Substitutions in a nanobody against an SCP domain-containing protein from Prostigmata

Target sequence: MLVQLLLTTIVFQVLQQPIKGQDCLSTHNYLRALHGTPPLEYDEGLERFALKRAQYMASTDIFEHPKRLRYGENLYWRKGSVPTCQDAVMNWYNEISLYQYSWPRYSPKTGHFTQIVWRDTQKIGCAAAQSPRTERIYIACNYYPPGNVRGFFKQNVAYPSYGQSSK

Starting nanobody, numbered sequentially along the chain: EVQLVESGGGLVQAGGSLRLSCAASGFTVSDYNMDWYRQAPGKQRVVVASIGTDGDTDYSNSVKGRFTISRDNAKNTVYLQMNSLKPEDTAVYYCAAMKTIEGGFYERYWGQGTQVTVSS

The two are predicted to dock like this:
Amino acid sequence: MLVQLLLTTIVFQVLQQPIKGQDCLSTHNYLRALHGTPPLEYDEGLERFALKRAQYMASTDIFEHPKRLRYGENLYWRKGSVPTCQDAVMNWYNEISLYQYSWPRYSPKTGHFTQIVWRDTQKIGCAAAQSPRTERIYIACNYYPPGNVRGFFKQNVAYPSYGQSSK
Amino acid sequence: EVQLVESGGGLVQAGGSLRLSCAASGFTVSDYNMDWYRQAPGKQRVVVASIGTDGDTDYSNSVKGRFTISRDNAKNTVYLQMNSLKPEDTAVYYCAAMKTIEGGFYERYWGQGTQVTVSS
Repeated sequence: MLVQLLLTTIVFQVLQQPIKGQDCLSTHNYLRALHGTPPLEYDEGLERFALKRAQYMASTDIFEHPKRLRYGENLYWRKGSVPTCQDAVMNWYNEISLYQYSWPRYSPKTGHFTQIVWRDTQKIGCAAAQSPRTERIYIACNYYPPGNVRGFFKQNVAYPSYGQSSK
Repeated sequence: EVQLVESGGGLVQAGGSLRLSCAASGFTVSDYNMDWYRQAPGKQRVVVASIGTDGDTDYSNSVKGRFTISRDNAKNTVYLQMNSLKPEDTAVYYCAAMKTIEGGFYERYWGQGTQVTVSS
């Protein structure tokens, strides 16, 4: 009985892929500062929500947003190596090269970037989990209030400050 | 036409209570995540309470235990009960509705706001 509880506990902890919330937060806030956007606050409630999201994807290998979600959400997966939160955040942010500042709107090709720098978003929480079947490591970050709100891209997605200086 | 109309704001002594109402027209509140925000002078607008379509609620740490968000679907109205008010609760309070269009893409509606002033 005691040995069974220890084995169950060890297996359960190994299946959860820990990421450092401070790495997620600091990477977001560095990028937001480049856009003149106020820093996010890390939220343990959103982190718990993100863990459930990551665990769902890891258990099912279904990589998609829920149909009804009151939080913003950025999703990432990798296999073959263990990602950091910075790896995920930089992958999302690099969508900036596709964002059309002259025609600010939602696009699934830029929605991760626009959520990262969304001015009105105040809170973030992130978590990761690994699929035992595919070995994919899923990362979820959740945001509140959500970004990517129709009609509000111009005031919420600023140019990076170095980009404004060069042009 | 979508409208959110807040009411119930005013001047109140510290330690007092107020009940804010947010009457919605042009949509059904039970289909939306509903929030209360506040904006103090010179400060950023911040969320203080939320209620999901499933009825689950969330609060900022500064108001937890003092404020209660609720929803009356028959009246298409959302409420914020504010108890044990403090001078730092002084702000314009806004009702907001948020709907998921698709994962990662949302639609938001704002009310005009109602002033709450808490005197010491």

Every structure and effect described here comes from a computer model's assessment of the interface, not from measurement.

1. The first design makes N33E in the nanobody's CDR1 and G103W in CDR3. N33 rests against target R70, while G103 only grazes target H65, P66 and Y106. The pair is predicted to bind worse, so the starting design remains the incumbent. E33 still meets R70 and W103 lies against H65, but binder T100 loses its hydrogen bond to the target L69 backbone, which may outweigh the gains.

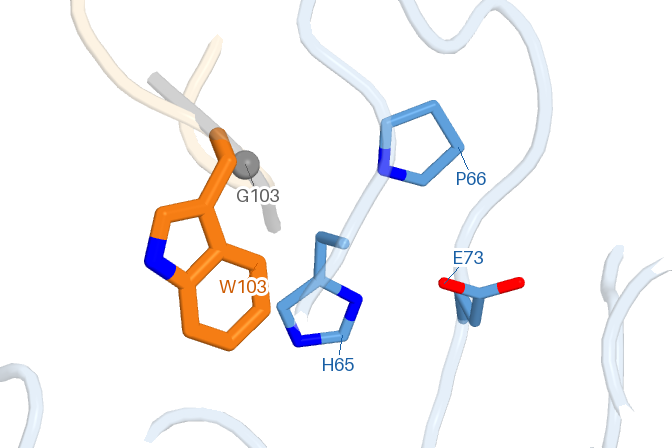
G103W near target H65, P66 and E73, with the old side chain gray, the new one orange and target residues blue. In every panel, a dashed line is a polar contact in that particular model; the text goes by what most predictions agree on, which may be fewer bonds.

2. N33F and T100N replace the asparagine beside target R70 and the threonine bonded to the target L69 backbone. The modelled interaction gets stronger, making this the incumbent. F33 spreads across target R68, L69 and R70, while N100 makes only glancing contact. Broader packing by the ring could explain the gain, though neither substitution is tested alone.

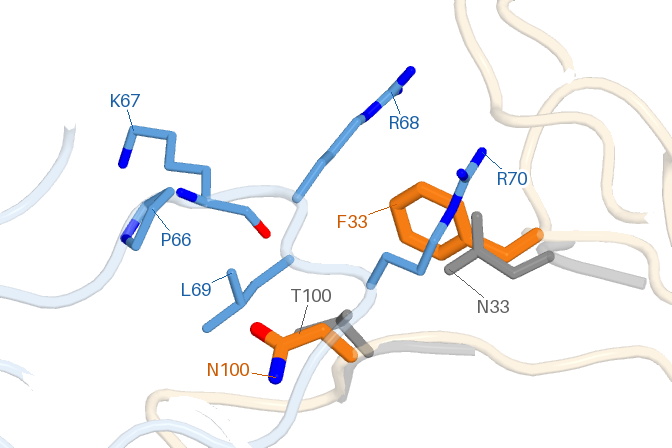
N33F and T100N beside the target loop from P66 to R70.

3. F105L and Y106W alter neighboring CDR3 aromatics. F105 sits against target Y106 and R150. The binder's own Y106 hydrogen-bonds to the target Y71 backbone, touches P146 and V149, and pairs its backbone with N148 and R150. The change is predicted to be harmless but no help, and is not kept. L105 retains the same partners, and W106 keeps the backbone pairing while trading the hydroxyl's bond for packing along target L69 to Y71, plausibly an even exchange.

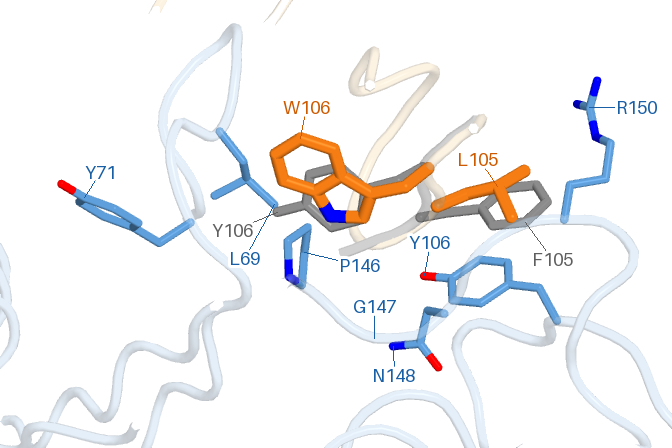
Binder Y106W and F105L among target L69, Y71, Y106, P146, N148 and R150.

4. I51Q changes a CDR2 residue that skims target R70, and F105Q replaces the ring against target Y106 and R150. This design is predicted to bind more weakly and is dropped. Q51 has no consistent contact, while Q105 keeps both partners. A polar amide may suit that patch less than a hydrophobic group, or losing I51 may unsettle the nanobody itself.

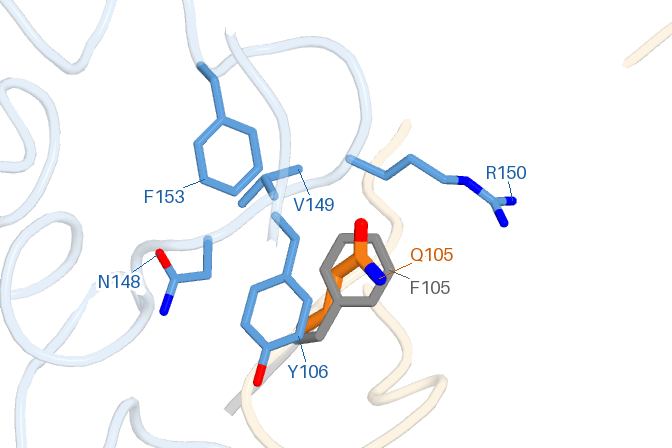
F105Q with target Y106, N148, V149, R150 and F153.

5. F33N removes the ring lying across target R68 to R70, and M98I changes a CDR3 residue against target P146. By the model, the result is more likely to bind, and it becomes the incumbent. N33 touches only R70 and I98 stays on P146, while binder D35 and S50 gain packing against target Y144, and binder V47 against P145. The stiffer, branched isoleucine may seat this face better, but its contribution is not isolated.

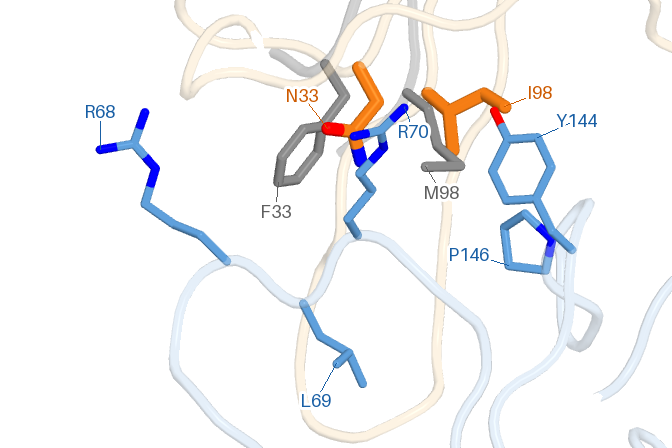
F33N and M98I with target R68, L69, R70, Y144 and P146.

6. N33Q, T57W and Y59Q come together. N33 contacts target R70, T57 brushes it, and the Y59 backbone hydrogen-bonds to target K123. Predicted binding is far worse, so the incumbent stays. Q33 hardly reaches the target, W57 and Q59 make no lasting contact, and binder D56 loses its backbone bond to R70. The substitutions may shift CDR2 out of position.

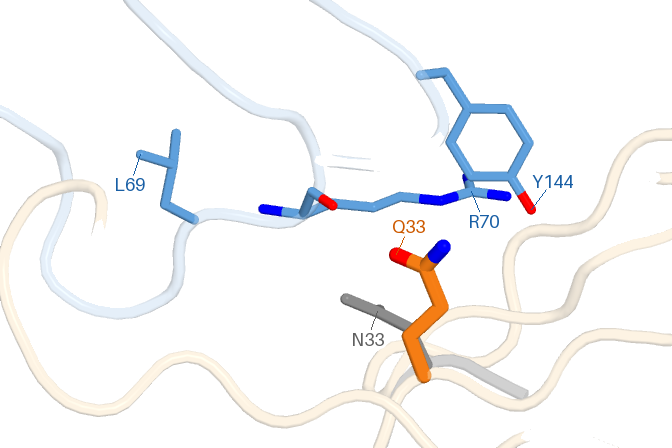
N33Q near target L69, R70 and Y144.

7. Y59R and G104Y both replace residues that bond through their backbones, to target K123 and N148 respectively. Together they are predicted to be harmful and are discarded. Y104 keeps its backbone bond and adds contacts with target H65, Y106, P108, G111 and H112, while R59 loses the K123 bond. That loss, or the loss of glycine's flexibility, may cost more than the added contacts return.

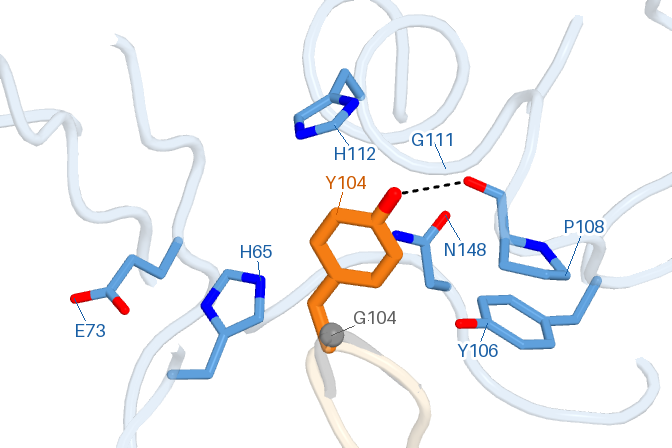
G104Y among target H65, Y106, P108, G111, H112 and N148.

8. N100Q lengthens an amide that now touches target R68 and bonds to the L69 backbone, while F105L trims the residue against target Y106 and R150. The modelled interaction is about unchanged, and the incumbent stands. Q100 bonds to the backbones of target P66, R68 and L69, and L105 keeps its neighbors. The extra hydrogen bonds bring no evident benefit.

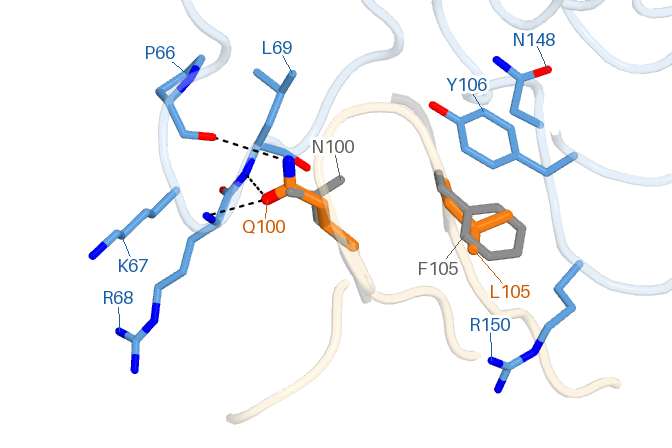
N100Q and F105L with target P66 to L69, Y106, N148 and R150.

9. G103A adds a methyl where glycine grazes target H65 and L69, and F105P replaces the ring against target Y106 and R150. The model finds this design far less likely to bind, and it is set aside. No reliable arrangement of the complex emerges, so contacts cannot explain the result. Both substitutions restrict the backbone and could distort CDR3.

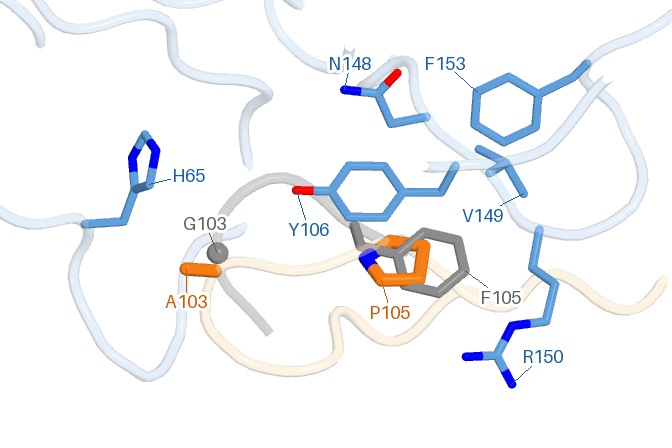
F105P and G103A with target H65, Y106, N148 and R150.

10. N33E, F105Y and E107W alter, respectively, the contact with target R70, the packing against target Y106 and R150, and a salt bridge to R150. The trio is predicted to be very harmful and is not carried forward. The model cannot place the nanobody with confidence. Exchanging the acid beside R150 for a bulky ring is one possible cause.

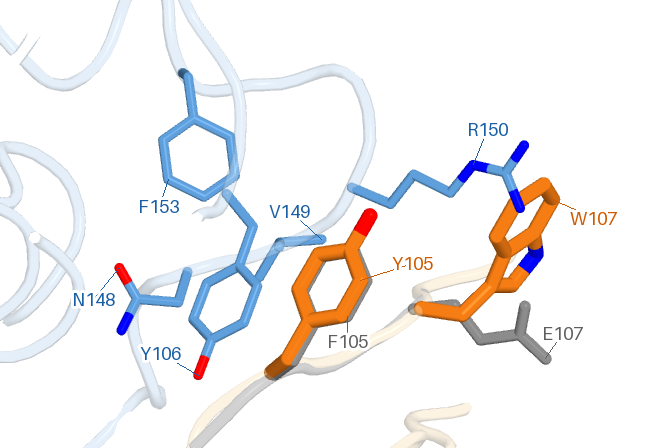
F105Y and E107W with target Y106, V149, R150 and F153.

11. N100D puts a charge on the residue touching target R68 and L69, and R108K changes the one against target V149. Predicted to bind more tightly, this design takes over as incumbent. D100 keeps the L69 backbone bond, and K108 only skims target P145 and V149. Binder N33 gains bonds to the target L69 and R70 backbones, and binder I101 meets R150, so the benefit may be indirect.

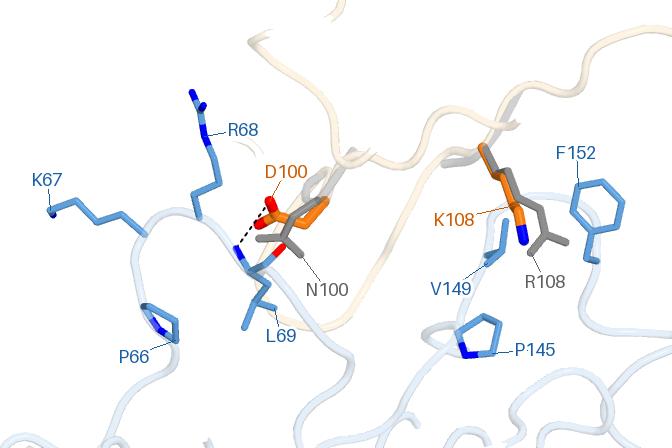
N100D and R108K with target R68, L69, P145, V149 and F152.

12. D35W replaces a CDR1 acid hydrogen-bonded to target Y144, and F105W enlarges the ring against target Y106 and R150. The modelled interaction gets much weaker, and neither is kept. W105 retains its partners, while W35 touches target R70, Y144 and P146 without the hydrogen bond. Framework Y37 and R45 lose contacts with target P145 and Q122, suggesting that the bulk pries this face away.

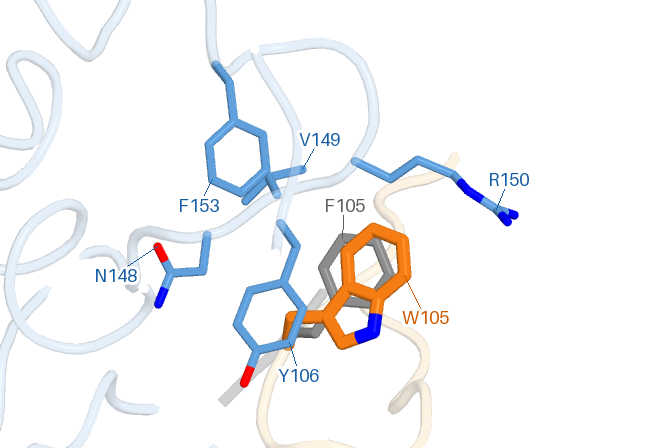
F105W beside target Y106, N148, V149, R150 and F153.

13. G52E and E107F affect residues in light contact in the incumbent, G52 with target R70 and E107 with target V149 and R150. The design is predicted to bind far worse and is dropped. It yields no dependable binding geometry. Crowding at position 52 or the loss of negative charge near R150 could be responsible.

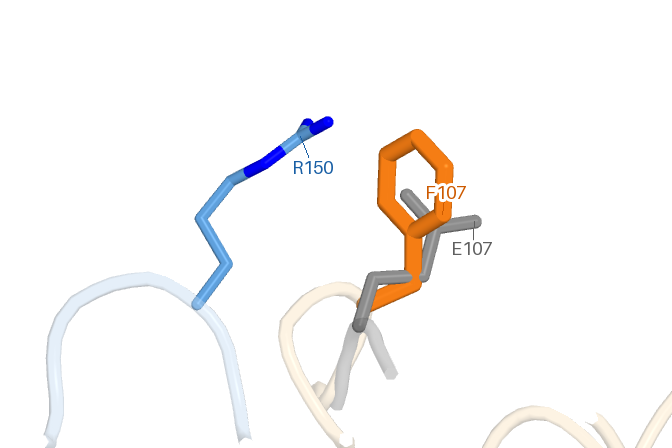
E107F near target R150, with the variant laid onto the earlier design's pose.

14. I101L and F105L change two residues against target R150, with F105 also touching target Y106. Predicted binding stays about level, so the incumbent holds. L101 mostly withdraws from R150 while L105 keeps both partners, suggesting that close packing at 101 is dispensable.

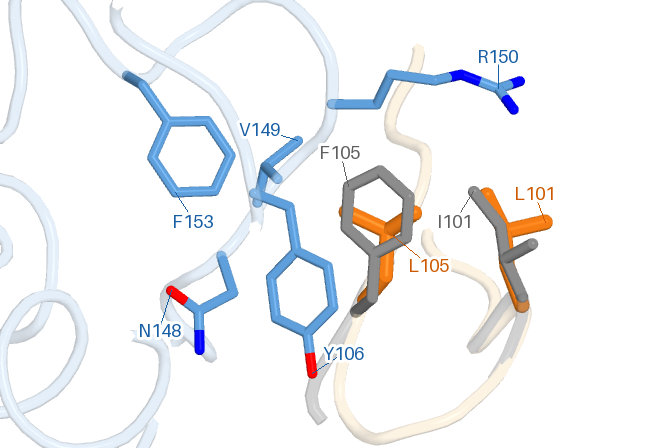
F105L and I101L with target Y106, N148, V149 and R150.

15. D100N, F105L and Y106W all fall in CDR3. D100 bonds to the target L69 backbone, F105 meets target Y106 and R150, and binder Y106 bonds to the target Y71 backbone amid L69, P146 and V149. The combination is predicted to be helpful and becomes the incumbent. N100 and L105 preserve their positions' contacts, while W106 spans target L69 to Y71, P146, N148 and V149 with its backbone pairing intact. Since F105L with Y106W is neutral in design 3, the gain may depend on the surrounding sequence or on restoring N100.

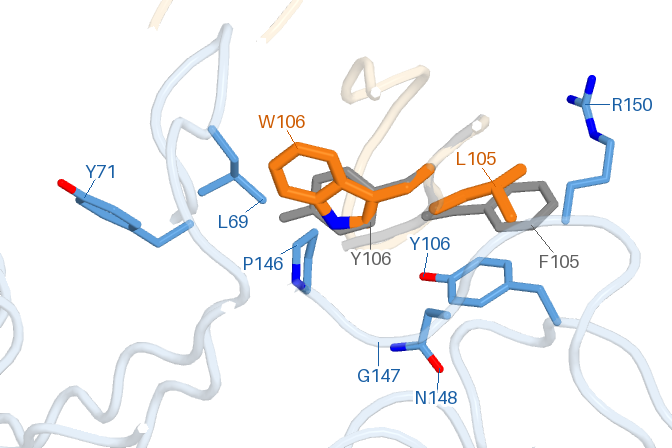
Binder Y106W and F105L with target L69, Y71, Y106, P146, N148 and R150.

Design 15 is the best overall and is predicted to bind far better than the start, with a confidently modelled interface. It carries M98I, T100N, F105L, Y106W and R108K.

Final sequence: EVQLVESGGGLVQAGGSLRLSCAASGFTVSDYNMDWYRQAPGKQRVVVASIGTDGDTDYSNSVKGRFTISRDNAKNTVYLQMNSLKPEDTAVYYCAAIKNIEGGLWEKYWGQGTQVTVSS

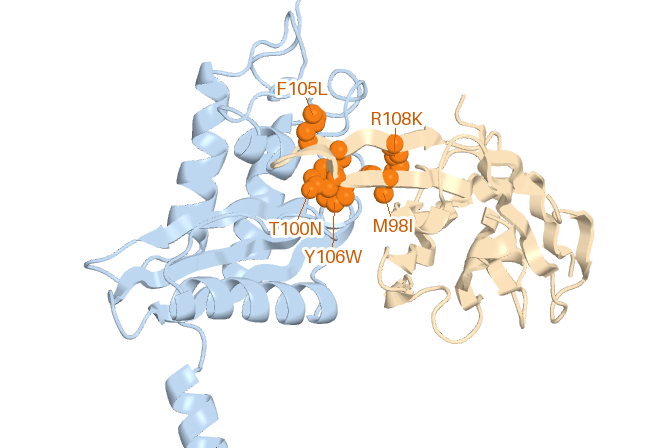
The final complex, with the target pale blue, the binder pale orange and side chains that differ from the start as orange spheres.

The predictions favor a CDR3 that bridges the target's L69 to Y71 and P146 to R150 stretches. On the binder, that means a large aromatic at 106 with its backbone paired to target N148 and R150, leucine or phenylalanine at 105, a hydrophobic residue at 98, and a polar one at 100 that can bond to the target backbone. An acid at 107 complements target R150. Outside CDR3, the small polar binder residues N33, D35 and S50 engage target Y144, binder D56 and D58 form salt bridges with target R70, and framework Y37 and R45 to V47 meet target P145 and Q122.

The predictions disfavor designs that put bulk at binder position 35, aromatics at 107 or proline at 105, or that replace Y59 or the glycines at 52, 103 and 104. Each of these is tested only alongside other substitutions, so treat them as cautions rather than isolated causes.